Nanobody variants against a HicA family toxin

The target is a bacterial type II toxin-antitoxin system HicA family toxin: MKIKEFIRRLKRAGVTFVAHRSGSSHHMAYRGQRKTPVPVHEGQDYDDQFLREICKHLGLDPREIVP

The starting nanobody, numbered sequentially along its chain: DVQLVESGGGLVQPGGSLRLSCAASGDISKLMATGWYRQAPGKQRELVATIILGDMAYYADSVKGRFTISRDNAKNTVYLQMNSLRPEDTAVYYCNAVRLDDRGELDDYWGQGTLVTVSS

Predicted complex (target, then binder):
Amino acid sequence: MKIKEFIRRLKRAGVTFVAHRSGSSHHMAYRGQRKTPVPVHEGQDYDDQFLREICKHLGLDPREIVP
Amino acid sequence: DVQLVESGGGLVQPGGSLRLSCAASGDISKLMATGWYRQAPGKQRELVATIILGDMAYYADSVKGRFTISRDNAKNTVYLQMNSLRPEDTAVYYCNAVRLDDRGELDDYWGQGTLVTVSS
């Protein structure tokens, strides 16, 4: 899945991202007290298992974000 | 500030192996991510592998199954084990570390790079 689509789905699920800083390789994602960096290299396909692990760290059901 | 020093690059034949090391000047267990990027001549730098939050490993499709990222917190060192090397793996490999600062923003730190040449 493309990282831009993954980020869009996370935002719809209530995940907040810190404002983008130019030159950063990652963005911080927050959901309640949970947080994780998310690598943000546009145009790159990210492996679904990796994206599902990010979902788990945010306390989300991976099947709802990465079916 | 985090200082990163790569080592382990060199010339290797196709099918060979190398292990890259990245020594960090700070406590790597407190970093949000540590990983490796590479840049081949005339190409953009690309993410090769990263460890996020110390336990989630990502690999680019081009290296999955051949490369393994790991870290040793006691030695403050991140490793990239590269097996089954191919000529297209030829690049300068850069270590990267990402730290969350006191303002809640992510800071990137980069090493100077180590050259890996896979001669056909």

All structures and outcomes here are computed predictions, untested by experiment.

The first variant swaps alanine 57 to isoleucine in CDR2, and leucine 100 to glutamate and glutamate 105 to tyrosine in CDR3. Ala57 grazes target Phe50, Leu100 grazes target Met28, Tyr30 and Lys35, and Glu105 salt-bridges target Arg21. Predicted affinity is much higher, and this becomes the incumbent. Glu100 lies against target Met28 and salt-bridges Lys35, Tyr105 covers target Ala19 and Arg21, and Ile57 stays peripheral. The new charge pair and aromatic packing may both help, but their shares cannot be separated.

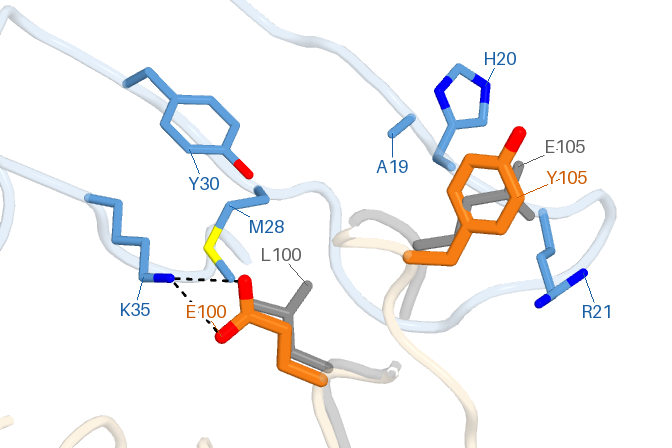
Leucine 100 to glutamate and glutamate 105 to tyrosine (old gray, new orange), with target Ala19, Arg21, Met28 and Lys35 in blue. These views use one predicted model apiece and draw its polar contacts as dashes; the text follows the consensus of the predictions, so the two can differ.

Next, CDR2 takes leucine 53 to glycine and aspartate 55 to serine. Leu53 rests on target Thr36, Pro37 and His57, and Asp55 hydrogen-bonds to that histidine. Predicted affinity is lower. Gly53 has no lasting contact and Ser55 only brushes target His57, so lost packing is a plausible cost.

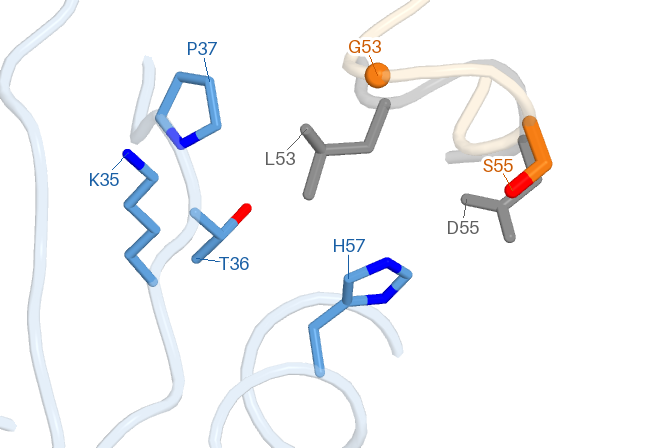
Leucine 53 to glycine and aspartate 55 to serine, near target Pro37 and His57.

A CDR3 variant combines glutamate 100 to proline, aspartate 101 to asparagine and leucine 106 to arginine. The acids pair with target Lys35 and Arg21 respectively; Leu106 sits against target His26, His27, Met28 and Pro37, its backbone hydrogen-bonded to Ser24. The result is far lower predicted affinity. No reliable pose emerges, though removing acids and adding arginine probably suits this basic surface poorly.

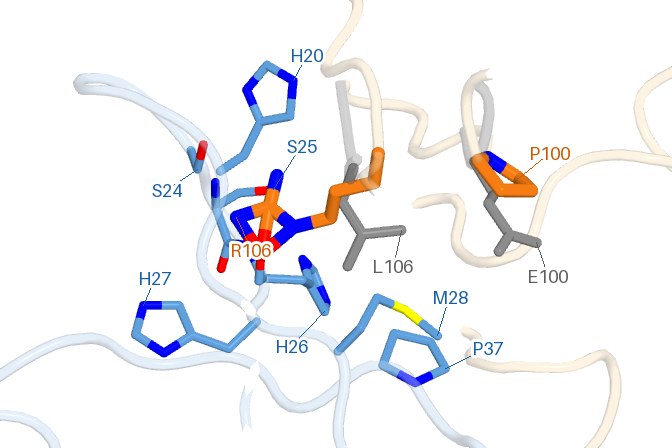
Leucine 106 to arginine and glutamate 100 to proline, near target His26 and Met28.

Asparagine 96 to threonine, leucine 106 to histidine and aspartate 107 to glutamine follow in CDR3. Asn96 grazes target Ser25, Leu106 occupies the target's Met28 patch, and Asp107 salt-bridges target Arg21. The variant comes out lower in predicted affinity. The pose shifts: His106 keeps target Met28 and bonds through its backbone to His20, while Thr96 and Gln107 contribute little. Reduced packing and the missing salt bridge may be responsible.

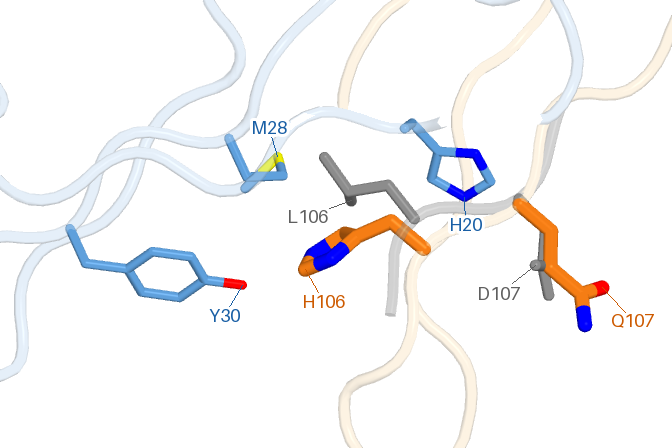
Leucine 106 to histidine and aspartate 107 to glutamine near target His20 and Met28, with the old binder overlaid on the new pose.

The next swaps are leucine 106 to tyrosine, aspartate 107 to glutamate and aspartate 108 to serine. The old residues meet the target's Met28 patch, Arg21 and Ser25 respectively. Predicted affinity is much lower. Tyr106 turns toward target His20 and Tyr30, Glu107 makes no salt bridge, and Ser108 bonds to target Ser25 but loses its backbone. Keeping the charge is apparently not enough to keep the geometry.

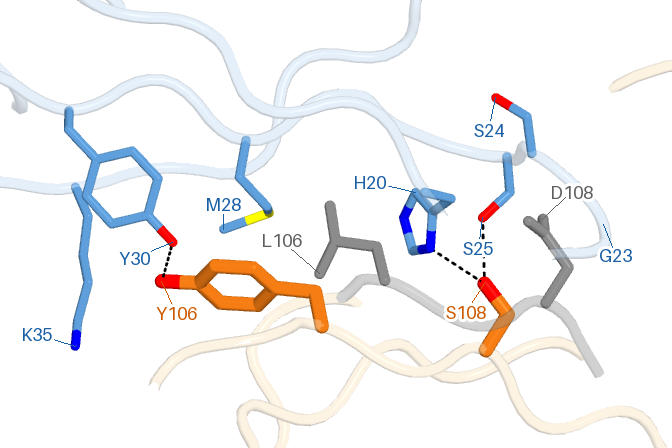
Leucine 106 to tyrosine and aspartate 108 to serine, near target Ser25, Met28 and Tyr30.

Leucine 53 to tyrosine is paired with tyrosine 105 to arginine. Leu53 touches target Thr36, Pro37 and His57; Tyr105 covers target Ala19 and Arg21. This gives lower predicted affinity. Tyr53 keeps leucine's partners and adds a hydrogen bond to the target's Lys35 backbone, but Arg105 sits beside target Arg21, where repulsion may outweigh any gain.

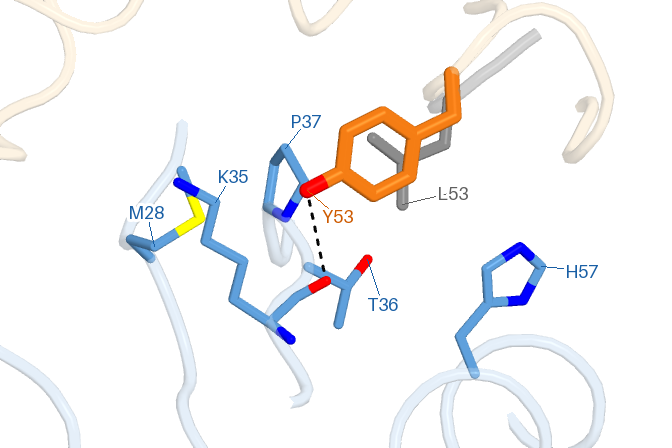
Leucine 53 to tyrosine, near target Lys35, Pro37 and His57.

Another variant carries tyrosine 58 to phenylalanine, tyrosine 105 to tryptophan and leucine 106 to isoleucine. Tyr58, in CDR2, lies on target Tyr46 and Phe50 and hydrogen-bonds to Gln44 and the Asp45 backbone; the others cover the target's Arg21 and Met28 patches. Predicted affinity is essentially unchanged, and the incumbent stays. Phe58 packs without those bonds, Trp105 bonds to the target's Ala19 backbone, and Ile106 retains target His26 and Met28. Similar side chains seem tolerated, though gains and losses could cancel.

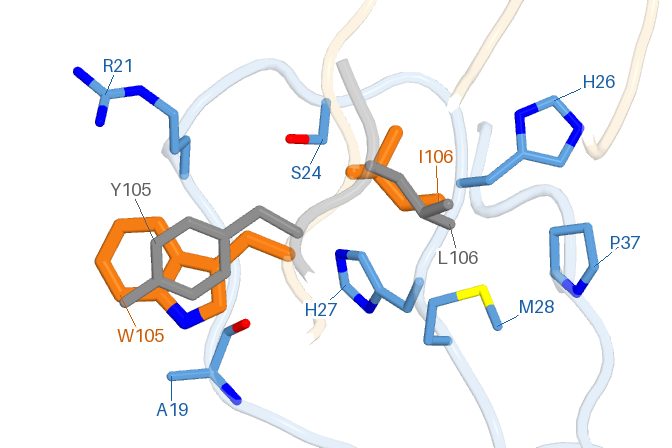
Leucine 106 to isoleucine and tyrosine 105 to tryptophan, near target Ala19, Arg21 and Met28.

Isoleucine 52 to proline comes with leucine 106 to tyrosine. Ile52, in CDR2, contacts target Pro37, Pro39 and Phe50, sharing Pro37 with binder Leu106. Predicted affinity is far lower. The model finds no dependable placement, so contacts offer no explanation; proline may distort its loop, and tyrosine may be too bulky.

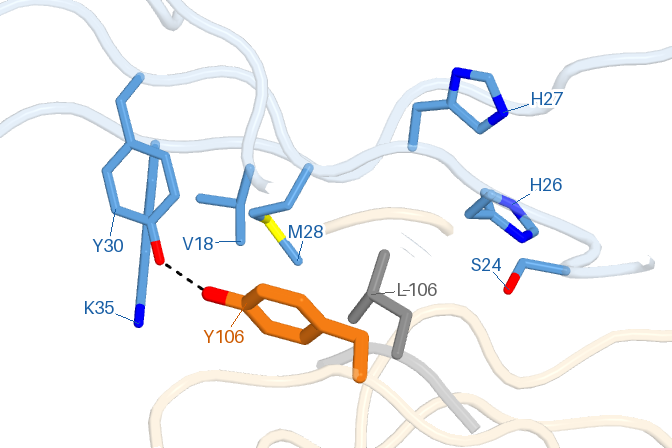
Leucine 106 to tyrosine, near target His26, Met28 and Tyr30.

In CDR1, lysine 30 to serine and methionine 32 to glutamine accompany CDR2's isoleucine 52 to leucine. Lys30 has no stable partner, Met32 touches target Met28 and Pro37, and Ile52 touches target Pro37, Pro39 and Phe50. Lower predicted affinity results. Ser30 stays free and Gln32 keeps methionine's partners, but Leu52 misses target Pro39 and binder Leu53 loses its packing, suggesting a poorer CDR2 fit.

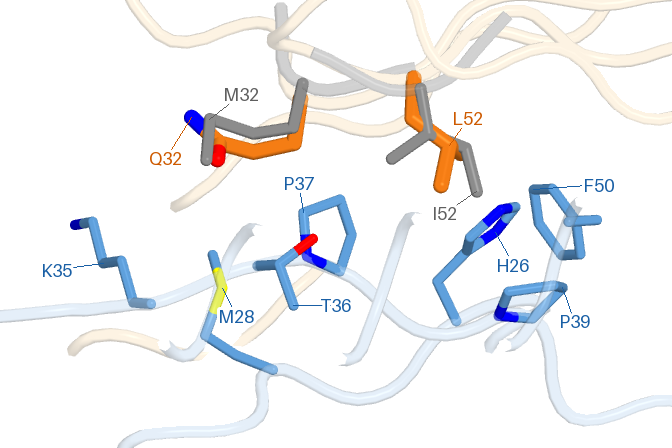
Isoleucine 52 to leucine and methionine 32 to glutamine, near target Met28, Pro37 and Phe50.

Tyrosine 58 to asparagine and tyrosine 105 to arginine replace the rings lying on target Tyr46 and Phe50, and on target Ala19 and Arg21. Predicted affinity is about level with the incumbent, which is kept. Asn58 retains target Phe50 and hydrogen-bonds to the Asp47 backbone, while Arg105 only skims target Ala19. The new bond may offset lost packing.

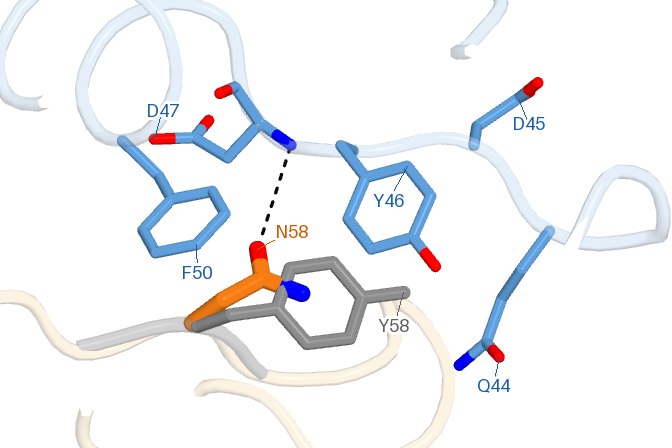
Tyrosine 58 to asparagine, near target Tyr46, Asp47 and Phe50.

Tyrosine 58 to asparagine now comes with aspartate 55 to serine. Tyr58 bonds to target Gln44 and Asp45, and Asp55 to target His57. Predicted affinity is higher, making this the incumbent. Asn58 packs against target Tyr46 and Phe50 and bonds to the Asp47 backbone, while Ser55 is free. Binder Met56 gains target Phe50, and the framework releases target His41. CDR2 may seat better, though neither swap is tested alone.

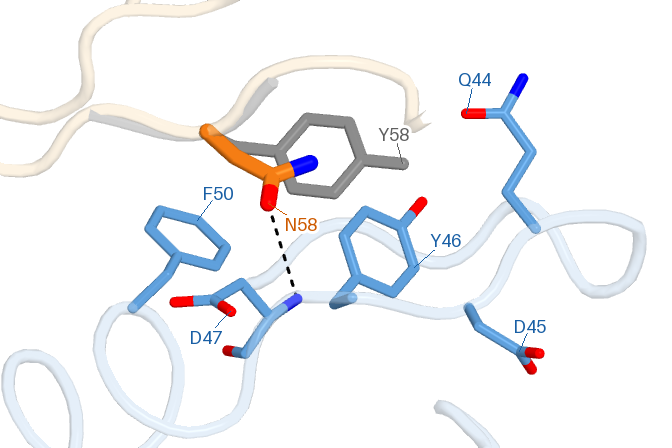
Tyrosine 58 to asparagine, near target Gln44, Tyr46, Asp47 and Phe50.

On this background come asparagine 58 to glutamine, asparagine 96 to arginine and leucine 106 to glutamate. Asn58 bonds to target Asp47, Asn96 grazes target Ser25, and Leu106 fills the target's Met28 patch. Predicted affinity is much lower. Without a trustworthy pose the cause is uncertain, but putting charge in leucine's packed position is probably costly.

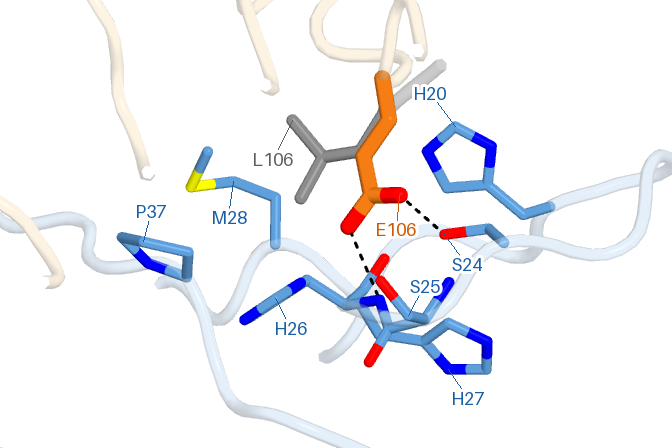
Leucine 106 to glutamate, near target His26, Met28 and Pro37.

Asparagine 96 to leucine, tyrosine 105 to lysine and aspartate 108 to valine are combined. Asn96 skims target Ser25, Asp108 hydrogen-bonds to it, and Tyr105 covers target Val18, Ala19 and Arg21. Together they give far lower predicted affinity. Leu96 reaches target His26, but Lys105 disengages, Val108 makes no hydrogen bonds, and binder Asp101 loses target Arg21. The added packing seemingly cannot repay these losses.

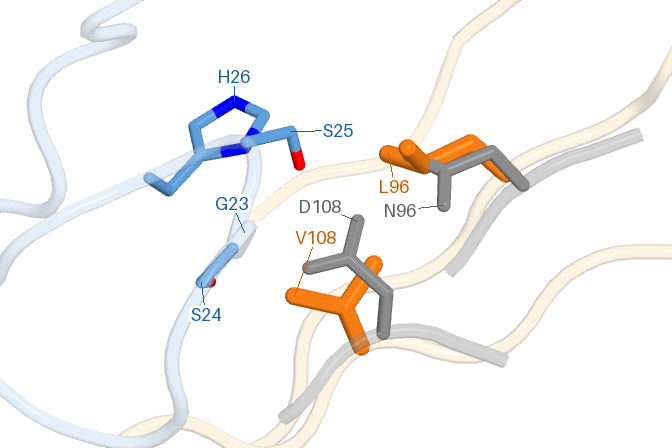
Aspartate 108 to valine and asparagine 96 to leucine, near target Ser25 and His26.

Tyrosine 105 to phenylalanine and leucine 106 to phenylalanine alter the residues on the target's Arg21 and Met28 patches. Predicted affinity ends up much lower. Phe105 exchanges target Arg21 for His20, Phe106 keeps leucine's packing partners, and binder Met32 loses target Met28. Crowding is possible, but these contacts hardly explain so large a drop.

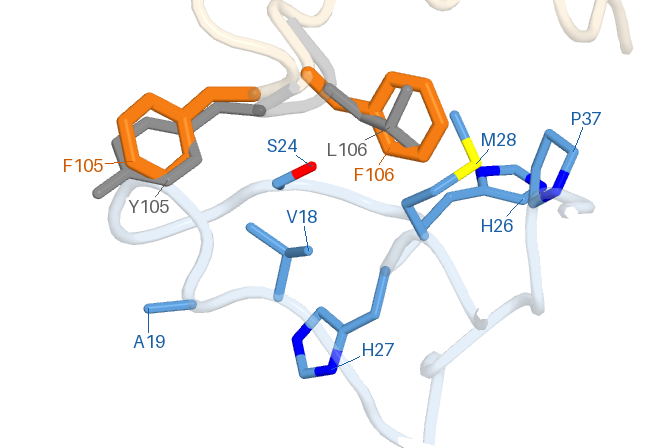
Leucine 106 and tyrosine 105 to phenylalanine, near target Ala19, His26 and Met28.

Serine 55 to aspartate is tried with isoleucine 57 to methionine. Ser55 is unengaged and Ile57 brushes target Phe50. Against the incumbent, predicted affinity is lower. Asp55 regains its bond to target His57 and Met57 stays marginal, but binder Asn58 loses its bond to target Asp47, perhaps the more valuable one.

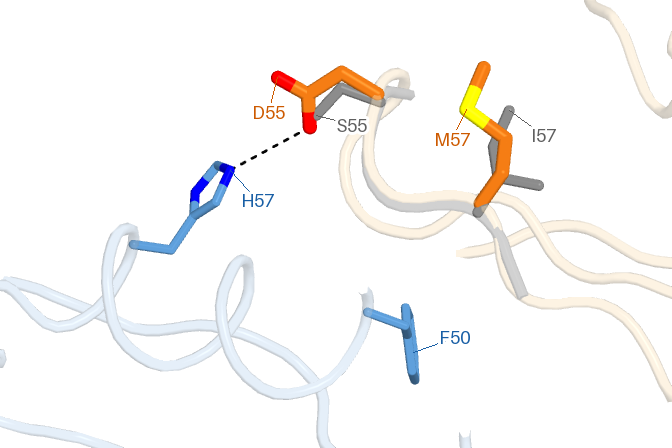
Isoleucine 57 to methionine and serine 55 to aspartate, near target Phe50 and His57.

Alanine 33 to lysine, in CDR1, joins glutamate 100 to arginine. Ala33 grazes target His26, and Glu100 touches target Met28 and pairs with Lys35. Predicted affinity is far lower. Lys33 leans on target His26 and Arg100 bonds to target Tyr30, but the salt bridge gives way to neighboring positive charges, a likely penalty.

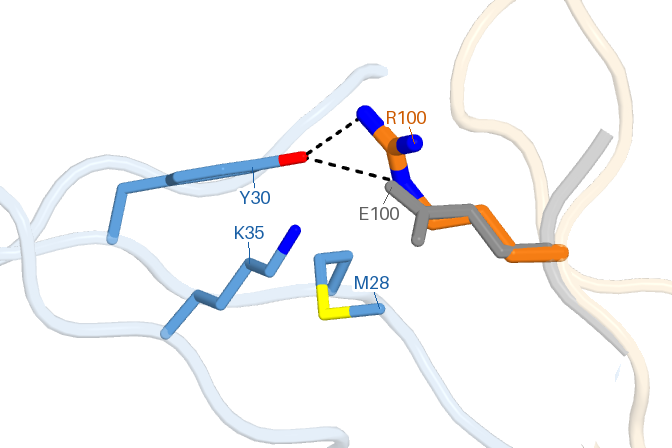
Glutamate 100 to arginine, near target Met28, Tyr30 and Lys35.

Leucine 53 to lysine comes with aspartate 107 to proline. Leu53 rests on target Thr36, Pro37 and His57, and Asp107 pairs with target Arg21. The variant has lower predicted affinity. Lys53 preserves the packing and bonds to the target's Lys35 backbone, but neither Pro107 nor binder Asp101 pairs with target Arg21, which points to a disturbed CDR3.

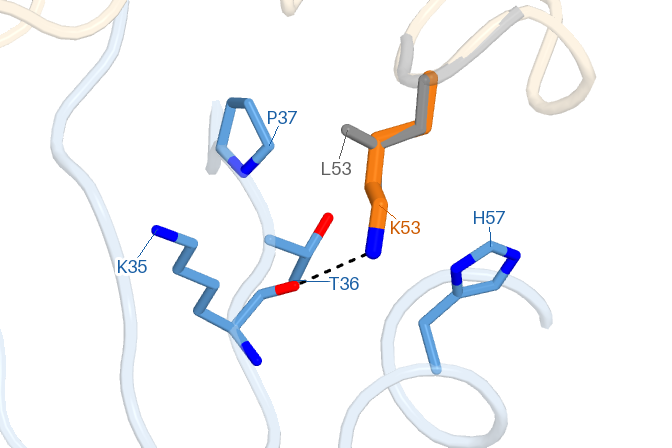
Leucine 53 to lysine, near target Lys35, Pro37 and His57.

The best design carries aspartate 55 to serine, alanine 57 to isoleucine, tyrosine 58 to asparagine, leucine 100 to glutamate and glutamate 105 to tyrosine. Its interface is confidently modelled, with predicted affinity far higher than at the start: DVQLVESGGGLVQPGGSLRLSCAASGDISKLMATGWYRQAPGKQRELVATIILGSMINYADSVKGRFTISRDNAKNTVYLQMNSLRPEDTAVYYCNAVREDDRGYLDDYWGQGTLVTVSS

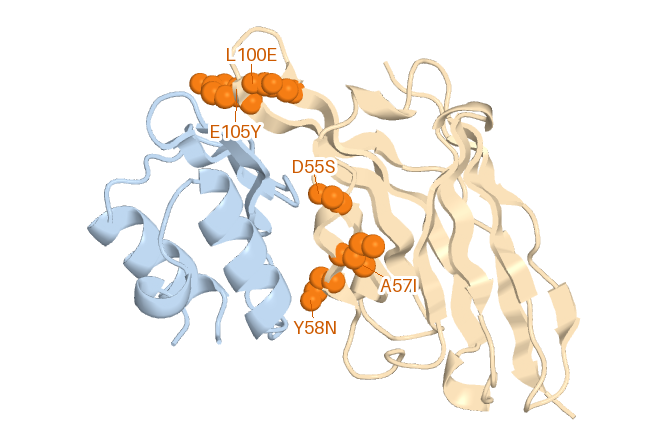
The final complex, target pale blue and binder pale orange, with changed side chains as orange spheres.

The predictions favor an acidic CDR3: Glu100 facing target Lys35, Asp101 and Asp107 facing target Arg21, and Asp108 hydrogen-bonding to target Ser25. Between them, they favor tyrosine or perhaps tryptophan at 105 over target Ala19 and Arg21, and leucine or perhaps isoleucine at 106 against target His26 and Met28.

Elsewhere they favor hydrophobic binder residues, Met32, Ile52, Leu53 and Met56, across target Pro37, Phe50 and His57. Binder Asn58, accompanied by Ser55, bonds to the backbone of target Asp47, whose charge pairs with binder Lys64. Although swaps always come in groups, the pattern argues against positive charge at binder position 100, charged or aromatic residues at 106, prolines in the contact loops, and stripping away the packing at 52 and 53.